Interviewer: A tryptophan sits among the strands at this site on our target, an Fe2OG dioxygenase domain-containing protein.

The target sequence is MNLQYYYWFFQAAIPPKICNDIIEYGKSQQEQIAVTGNRDPNNLNKKDIKDLSKKRKSNVVWMNDRWIYKEIQPYINMANHNAGWNFEWDHSESCQFTKYKLNQFYDWHCDSWDKPYDKPDDLHRHGKIRKLSCTVSLSDSNEYEGGDFEFDMRNTYNGSNEPYVCNEIKPKGSIVVFPSFVWHRVKPVTSGTRYSLVIWNLGQPWK

The starting 69-residue minibinder is GLTIEEKNRRAAREFIAEGDAEDIELGFDEDTGHVIEVFLTVKDMPNKSDEQKDRILEELIEALADALD

This is the structural model for those sequences.
Amino acid sequence: MNLQYYYWFFQAAIPPKICNDIIEYGKSQQEQIAVTGNRDPNNLNKKDIKDLSKKRKSNVVWMNDRWIYKEIQPYINMANHNAGWNFEWDHSESCQFTKYKLNQFYDWHCDSWDKPYDKPDDLHRHGKIRKLSCTVSLSDSNEYEGGDFEFDMRNTYNGSNEPYVCNEIKPKGSIVVFPSFVWHRVKPVTSGTRYSLVIWNLGQPWK
Amino acid sequence: GLTIEEKNRRAAREFIAEGDAEDIELGFDEDTGHVIEVFLTVKDMPNKSDEQKDRILEELIEALADALD
């Protein structure tokens, strides 16, 4: 799919108090260690399972409180409209509160899968795909080093040979929205801690 | 026999029962059934060092790999 806009952003849109409320809520909850691996489609043995941390290592808390969606979803809707995407969606997953500590990262990926969710006991997700991805910068970039959010724009109209460093979202409270098939990464954090909130809106598979 | 997914879900349950993990959520590749994502909740997380947490994670990965044999 060729798009005029591959992301849409709002700088410092979320008030610092709300960002801090989300961080404090996340810190009060039991966190999980999240790892994601690269799987070689031509190799189906024990060796591949040992690569589970090579694409991603971060700490996460899942949040589904209504006040969080109330703060963020208007921006996702506005981006969907203003960027001209106008994707149809009907459900928002639990938000992922993500902590990246020293050396933590999430290498190149997109958020959409080749196939819809196969979760028969979860009617809100079953049969759907991710369509819109949103990341909220909960901490200011001066609170950490490394940890840049980057888009793979090398194959886009007017793209360069380099990843696009999304400096637009470095201010606390900034929001970036993008189609869930857009490839992106978080570079390793080299000092401090990077906090973000990730939201996905789900809908029917592409026609 | 058990599918790859069923073997790994059993291994995760057994790991929780006898180890330092409180909860394990697994993400599977739809085409192959292999584990591609893990969310690990470690017991008493604030009182464990990063080295201890990494060791628990490595033990879990080994248990998941061993379950496929």
């Amino acid at each position: 799919m060729n798009l005029q806009y591959y992301y849409w952003f709002f700088q410092a849109a979320i008030p610092p108090k709300i960002c801090n409320d989300i961080i404090e809520y996340g810190k009060s909850q039991q966190e999980q260690i999240a790892v994601t691996g690269n799987r070689d489609p031509n190799n189906l043995n024990k060796k591949d399972i040992k690569d589970l941390s090579k694409k991603r290592k971060s700490n996460v808390v899942w949040m589904n409180d209504r006040w969080i969606y109330k703060e963020i979803q208007p921006y996702i809707n506005m981006a969907n409209h203003n960027a001209g995407w106008n994707f149809e969606w009907d459900h928002s997953e639990s938000c992922q509160f993500t902590k990246y500590k020293l050396n933590q990262f999430y290498d190149w990926h997109c958020d959409s899968w080749d196939k819809p969710y196969d979760k028969p006991d979860d009617l809100h997700r079953h049969g759907k795909i991710r369509k819109l991805s949103c990341t909220v910068s909960l901490s200011d970039s001066n609170e950490y080093e490394g940890g840049d959010f980057e888009f793979d724009m090398r194959n886009t109209y007017n793209g360069s040979n380099e990843p696009y460093v999304c400096n637009e979202i470095k201010p606390k409270g900034s929001i970036v929205v993008f189609p869930s098939f857009v490839w992106h990464r978080v570079k390793p954090v080299t000092s401090g801690t990077r906090y973000s909130l990730v939201i996905w809106n789900l809908g029917q598979p592409w026609k | 026999g058990l599918t790859i997914e069923e073997k790994n879900r059993r291994a995760a349950r057994e790991f929780i029962a006898e180890g330092d993990a409180e909860d394990i959520e697994l993400g599977f590749d739809e085409d192959t059934g292999h584990v591609i994502e893990v969310f690990l909740t470690v017991k008493d997380m604030p009182n464990k060092s990063d080295e201890q947490k990494d060791r628990i994670l490595e033990e879990l990965i080994e248990a998941l790999a061993d379950a496929l044999d």

What is our evidence?

Designer: Every structure and every effect on binding is computed, not measured.

Interviewer: Would the p.Glu25Gln/p.Asp69Glu variant outcompete our starting baseline?

Designer: Plausibly not; they are predicted to be evenly matched. The binder's terminal Glu69 keeps the salt bridge to target Lys46. Binder Gln25 loses a hydrogen bond to target Gln32, but binder Thr41 gains one, perhaps compensating. The baseline stays, since only improvements carry forward.

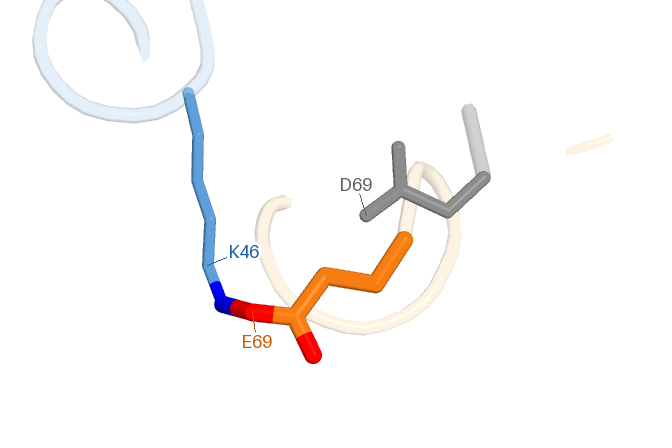
Replacement p.Asp69Glu beside target Lys46, with the old side chain gray, the new one orange and the target blue. These views use one predicted model apiece and draw its polar contacts as dashes; the text counts only contacts that most of the models share.

Interviewer: Does p.Glu25Leu/p.Asp29Leu/p.Glu62His leave binding better or worse?

Designer: Far worse, by prediction. The original residues hydrogen-bond to target Gln32 and form salt bridges with target Arg39 and Lys50, respectively. Removing those acids may be costly, but the variant cannot be placed reliably.

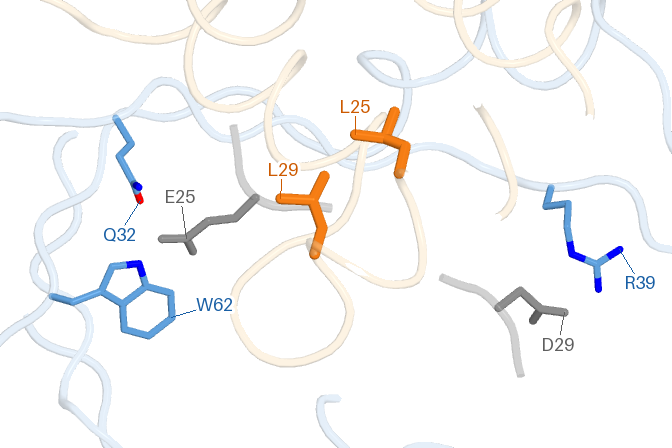
Replacements p.Glu25Leu/p.Asp29Leu, overlaid on the earlier pose, near target Gln32, Arg39 and Trp62.

Interviewer: Is p.Glu37Lys/p.Leu64Val likely to make the binder stickier?

Designer: No, it is predicted to be far less sticky. Glu37, on the binder's second strand, hydrogen-bonds to target Thr36 and pairs with target Arg56; lysine merely rests against Thr36. Binder position 64 only grazes target Ile49 either way, so charge reversal seems the likelier cause.

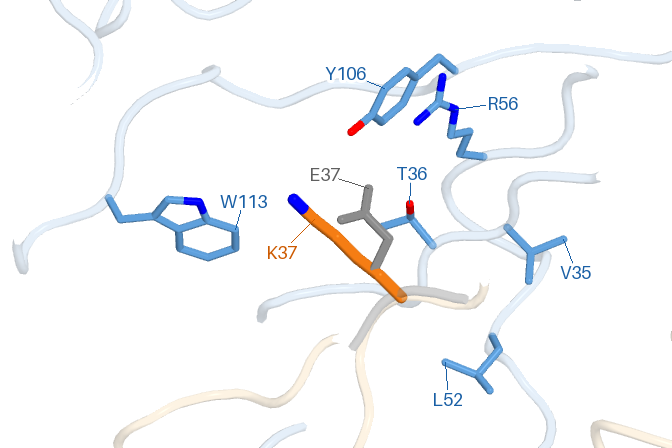
Replacement p.Glu37Lys near target Thr36 and Arg56.

Interviewer: Would p.Leu40Met outcompete the baseline?

Designer: No, it is expected to lose. This strand position keeps its backbone hydrogen bond to target Ile33 but stops packing against it, suggesting that branched leucine fits better than flexible methionine. Binder Asp66 also loses its salt bridge to target Lys46.

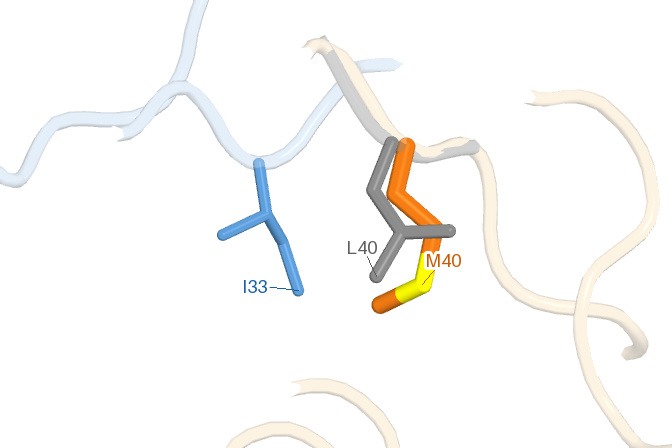
Replacement p.Leu40Met beside target Ile33.

Interviewer: Tell me whether p.Glu37Thr/p.Ile61Arg binds better or worse.

Designer: Worse, as modelled. Binder Thr37 keeps the hydrogen bond to target Thr36 but has no charge to pair with target Arg56. On the binder's second helix, Arg61 retains the packing and adds a hydrogen bond to the backbone of target Lys50, apparently too little compensation.

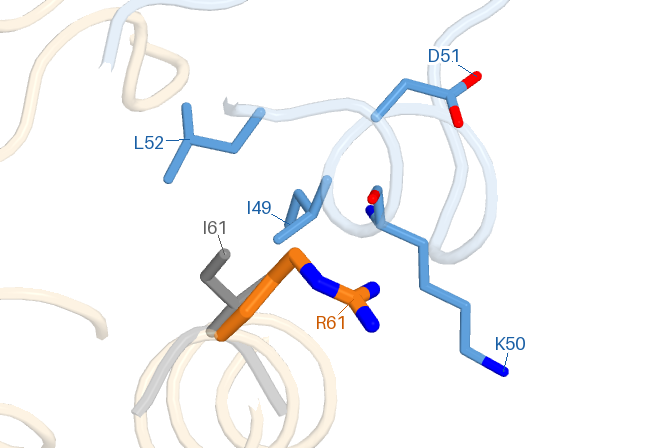
Replacement p.Ile61Arg near target Ile49, Lys50 and Leu52.

Interviewer: Is p.Glu37Arg/p.Asp54Ser/p.Glu62Ala likely to be stickier?

Designer: No, its computed binding is much weaker. The acids form salt bridges with target Arg56, Lys57 and Lys50, respectively; their replacements make no lasting contact, and the binder shifts. This basic surface seems to favor acidic partners.

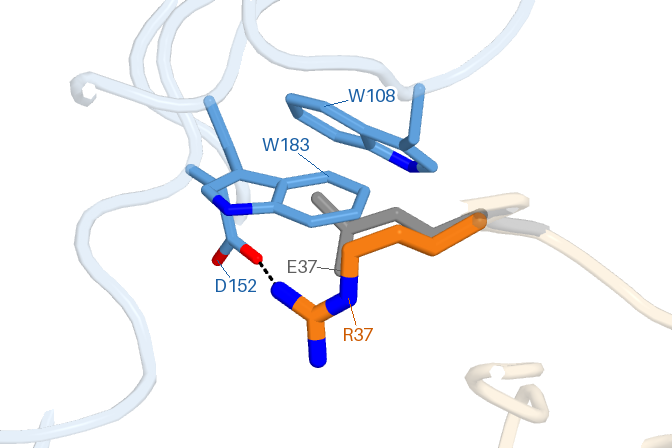
Replacement p.Glu37Arg, with the old binder overlaid on the new pose, near target Trp108, Asp152 and Trp183.

Interviewer: Would p.Val38Ser/p.Phe39Tyr outcompete the baseline?

Designer: No, it is predicted to lose heavily. On the binder's strand, Ser38 keeps the backbone bond to target Val35 but loses valine's packing, while Tyr39 touches the same residues as phenylalanine. The pose moves, and binder Glu37 loses its hydrogen bond and salt bridge. Either added hydroxyl could be responsible.

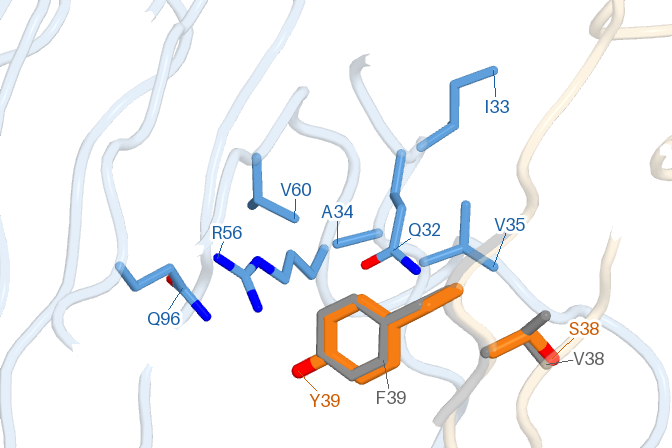
Replacements p.Val38Ser/p.Phe39Tyr near target Gln32, Ala34, Val35 and Val60.

Interviewer: Does p.Glu30Phe/p.Glu37Ser/p.Phe39Thr leave binding better or worse?

Designer: Worse, the prediction says. Binder Phe39 lies against target Gln32, Ala34, Val60 and Trp62; the smaller threonine instead hydrogen-bonds to target Thr36. Binder Ser37 trades target Thr36 and Arg56 for Asn38 as the pose shifts. New packing between the binder's loop residue Phe30 and target Lys115 apparently cannot cover those losses.

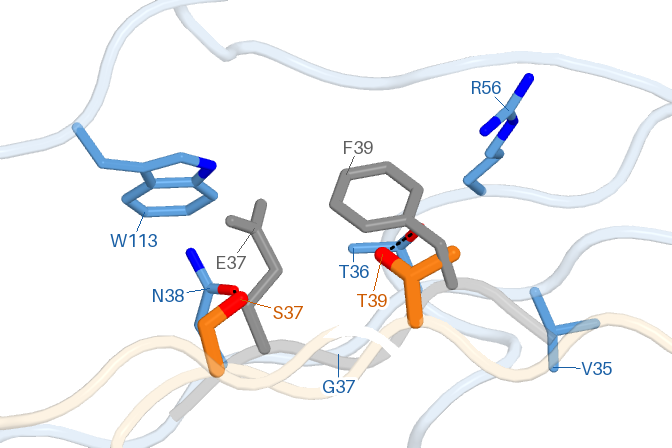
Replacements p.Glu37Ser/p.Phe39Thr, with the old binder overlaid on the new pose, near target Thr36, Asn38 and Arg56.

Interviewer: Is p.Glu30Leu/p.Met45Phe/p.Leu57Phe likely to make it stickier?

Designer: No, it is expected to be far less sticky. Binder Leu30 gains packing against target Lys115, and the phenylalanines keep their predecessors' target partners, Glu31 and Val35. Yet binder Glu37 loses its hydrogen bond and salt bridge, so added bulk may disturb the fit from a distance.

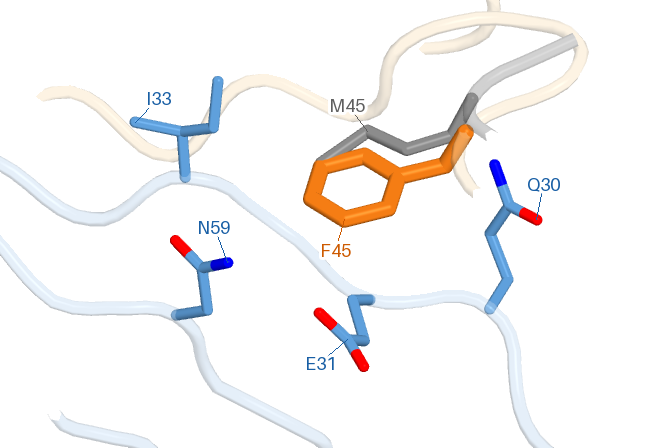
Replacement p.Met45Phe near target Gln30, Glu31 and Ile33.

Interviewer: Would p.Ile36Val/p.Pro46Glu outcompete the baseline?

Designer: Yes, it is predicted to, and it becomes the baseline. Binder Val36 keeps isoleucine's backbone bond to target Gly37 and its packing against target Arg39. Binder loop position 46 has no stable target contact before or after. The contacts don't explain this gain.

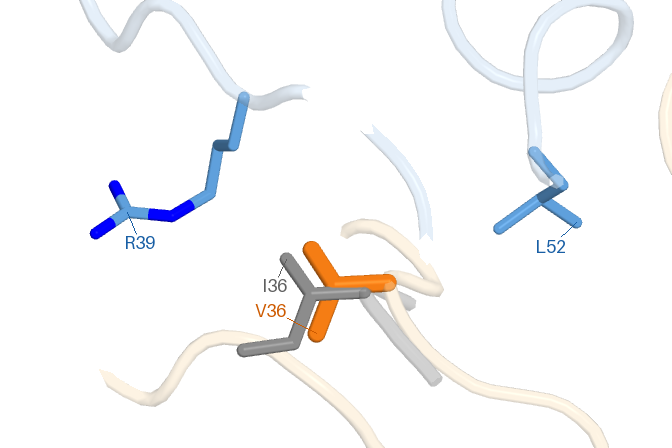
Replacement p.Ile36Val near target Arg39 and Leu52.

Interviewer: Tell me whether p.His34Ile binds better or worse.

Designer: Better, as computed, and it carries forward. In the current baseline, the binder's loop residue His34 has no persistent target partner, whereas isoleucine nestles against target Leu44, Asn45 and Ile49. This step isolates one replacement, and the gain plausibly comes from covering a partly hydrophobic patch.

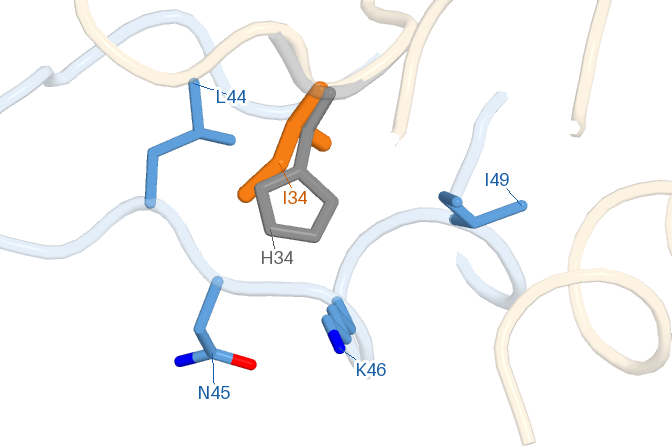
Replacement p.His34Ile near target Leu44, Asn45, Lys46 and Ile49.

Interviewer: Is p.Gln52Glu likely to make it stickier?

Designer: No, predicted binding is about unchanged, so the baseline stays. Neither side chain at this position on the binder's second helix engages the target, which probably leaves the new charge little to do.

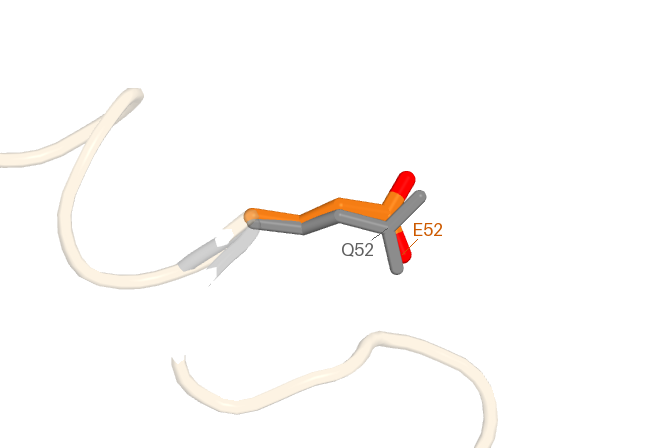
Replacement p.Gln52Glu, with no target residue close enough to draw.

Interviewer: Would p.Asp31Leu/p.Asp54Thr/p.Leu57Phe outcompete the baseline?

Designer: No, it is expected to fall far behind. It removes the acids paired with target Lys115 and Lys57 and enlarges the side chain against target Val35. Both steps containing binder Phe57 fare badly, hinting at crowding, but without a trustworthy pose here that remains a guess.

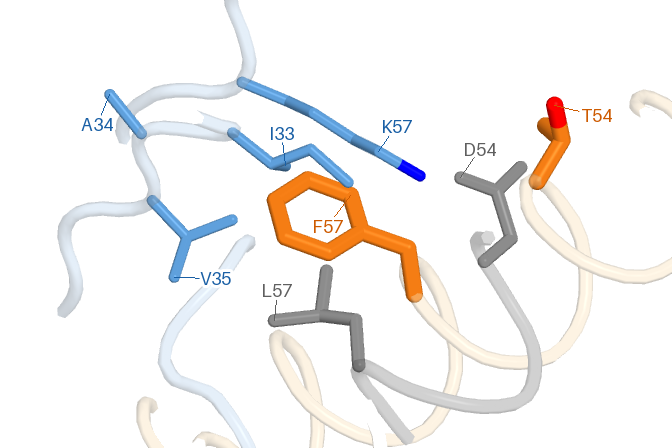
Replacements p.Asp54Thr/p.Leu57Phe, overlaid on the earlier pose, near target Val35 and Lys57.

Interviewer: Does p.Phe28Val/p.Met45Gln/p.Asn47Lys leave binding better or worse?

Designer: Better, by prediction, and all three join the baseline. The binder's loop residue Met45 touches target Glu31 and Ile33; glutamine instead lies against target Gln30 and hydrogen-bonds to the backbone of Glu31. That bond may help, though binder positions 28 and 47, which make no sustained target contact, could matter indirectly.

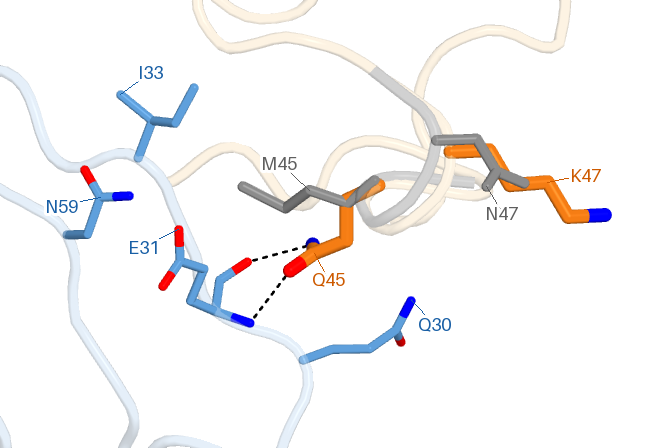
Replacements p.Met45Gln/p.Asn47Lys near target Gln30, Glu31 and Ile33.

Interviewer: Is p.Ile34His/p.Gln45Glu likely to make it stickier?

Designer: No, it is modelled as less sticky. Binder His34 gives up isoleucine's packing against target Leu44, Asn45 and Lys46. Binder Glu45 keeps the hydrogen bond but brings negative charge near target Glu31. Both could hurt, although only position 34 has been compared on its own.

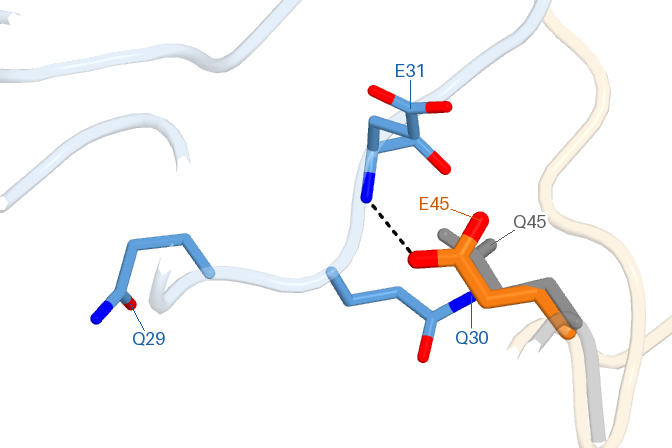
Replacement p.Gln45Glu near target Gln29, Gln30 and Glu31.

Interviewer: Which design comes out best overall?

Designer: The one carrying p.Phe28Val/p.His34Ile/p.Ile36Val/p.Met45Gln/p.Pro46Glu/p.Asn47Lys. It is predicted to bind far better than the start, with a confidently modelled interface.

Its sequence is GLTIEEKNRRAAREFIAEGDAEDIELGVDEDTGIVVEVFLTVKDQEKKSDEQKDRILEELIEALADALD

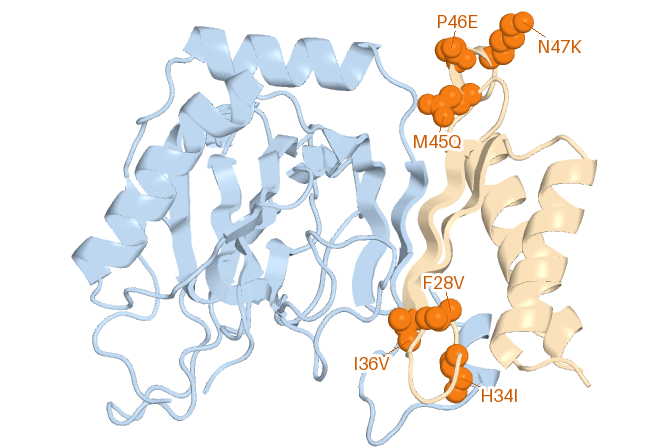
The final complex, with the target pale blue, the binder pale orange and side chains that differ from the start as orange spheres.

Interviewer: What does this target want from a binder?

Designer: The predictions favor a binder strand whose Val36, Val38 and Leu40 pair backbone to backbone with target Gly37, Val35 and Ile33. Between them, they favor Glu37 reaching target Thr36 and Arg56, and aromatic Phe39 against target Val60 and Trp62. Every variant replacing Glu37 fares worse, though none changes it alone.

In the binder's loops, they favor hydrophobic isoleucine at 34 and, less certainly, neutral glutamine at 45. The preferred design also keeps Asp31 and Asp54 opposite target lysines, with aliphatic Leu57 and Ile61 on its helix.

They disfavor positive charge at binder position 37, methionine at 40, and combinations that strip interface acids, make 38 polar, shrink 39 or enlarge 57.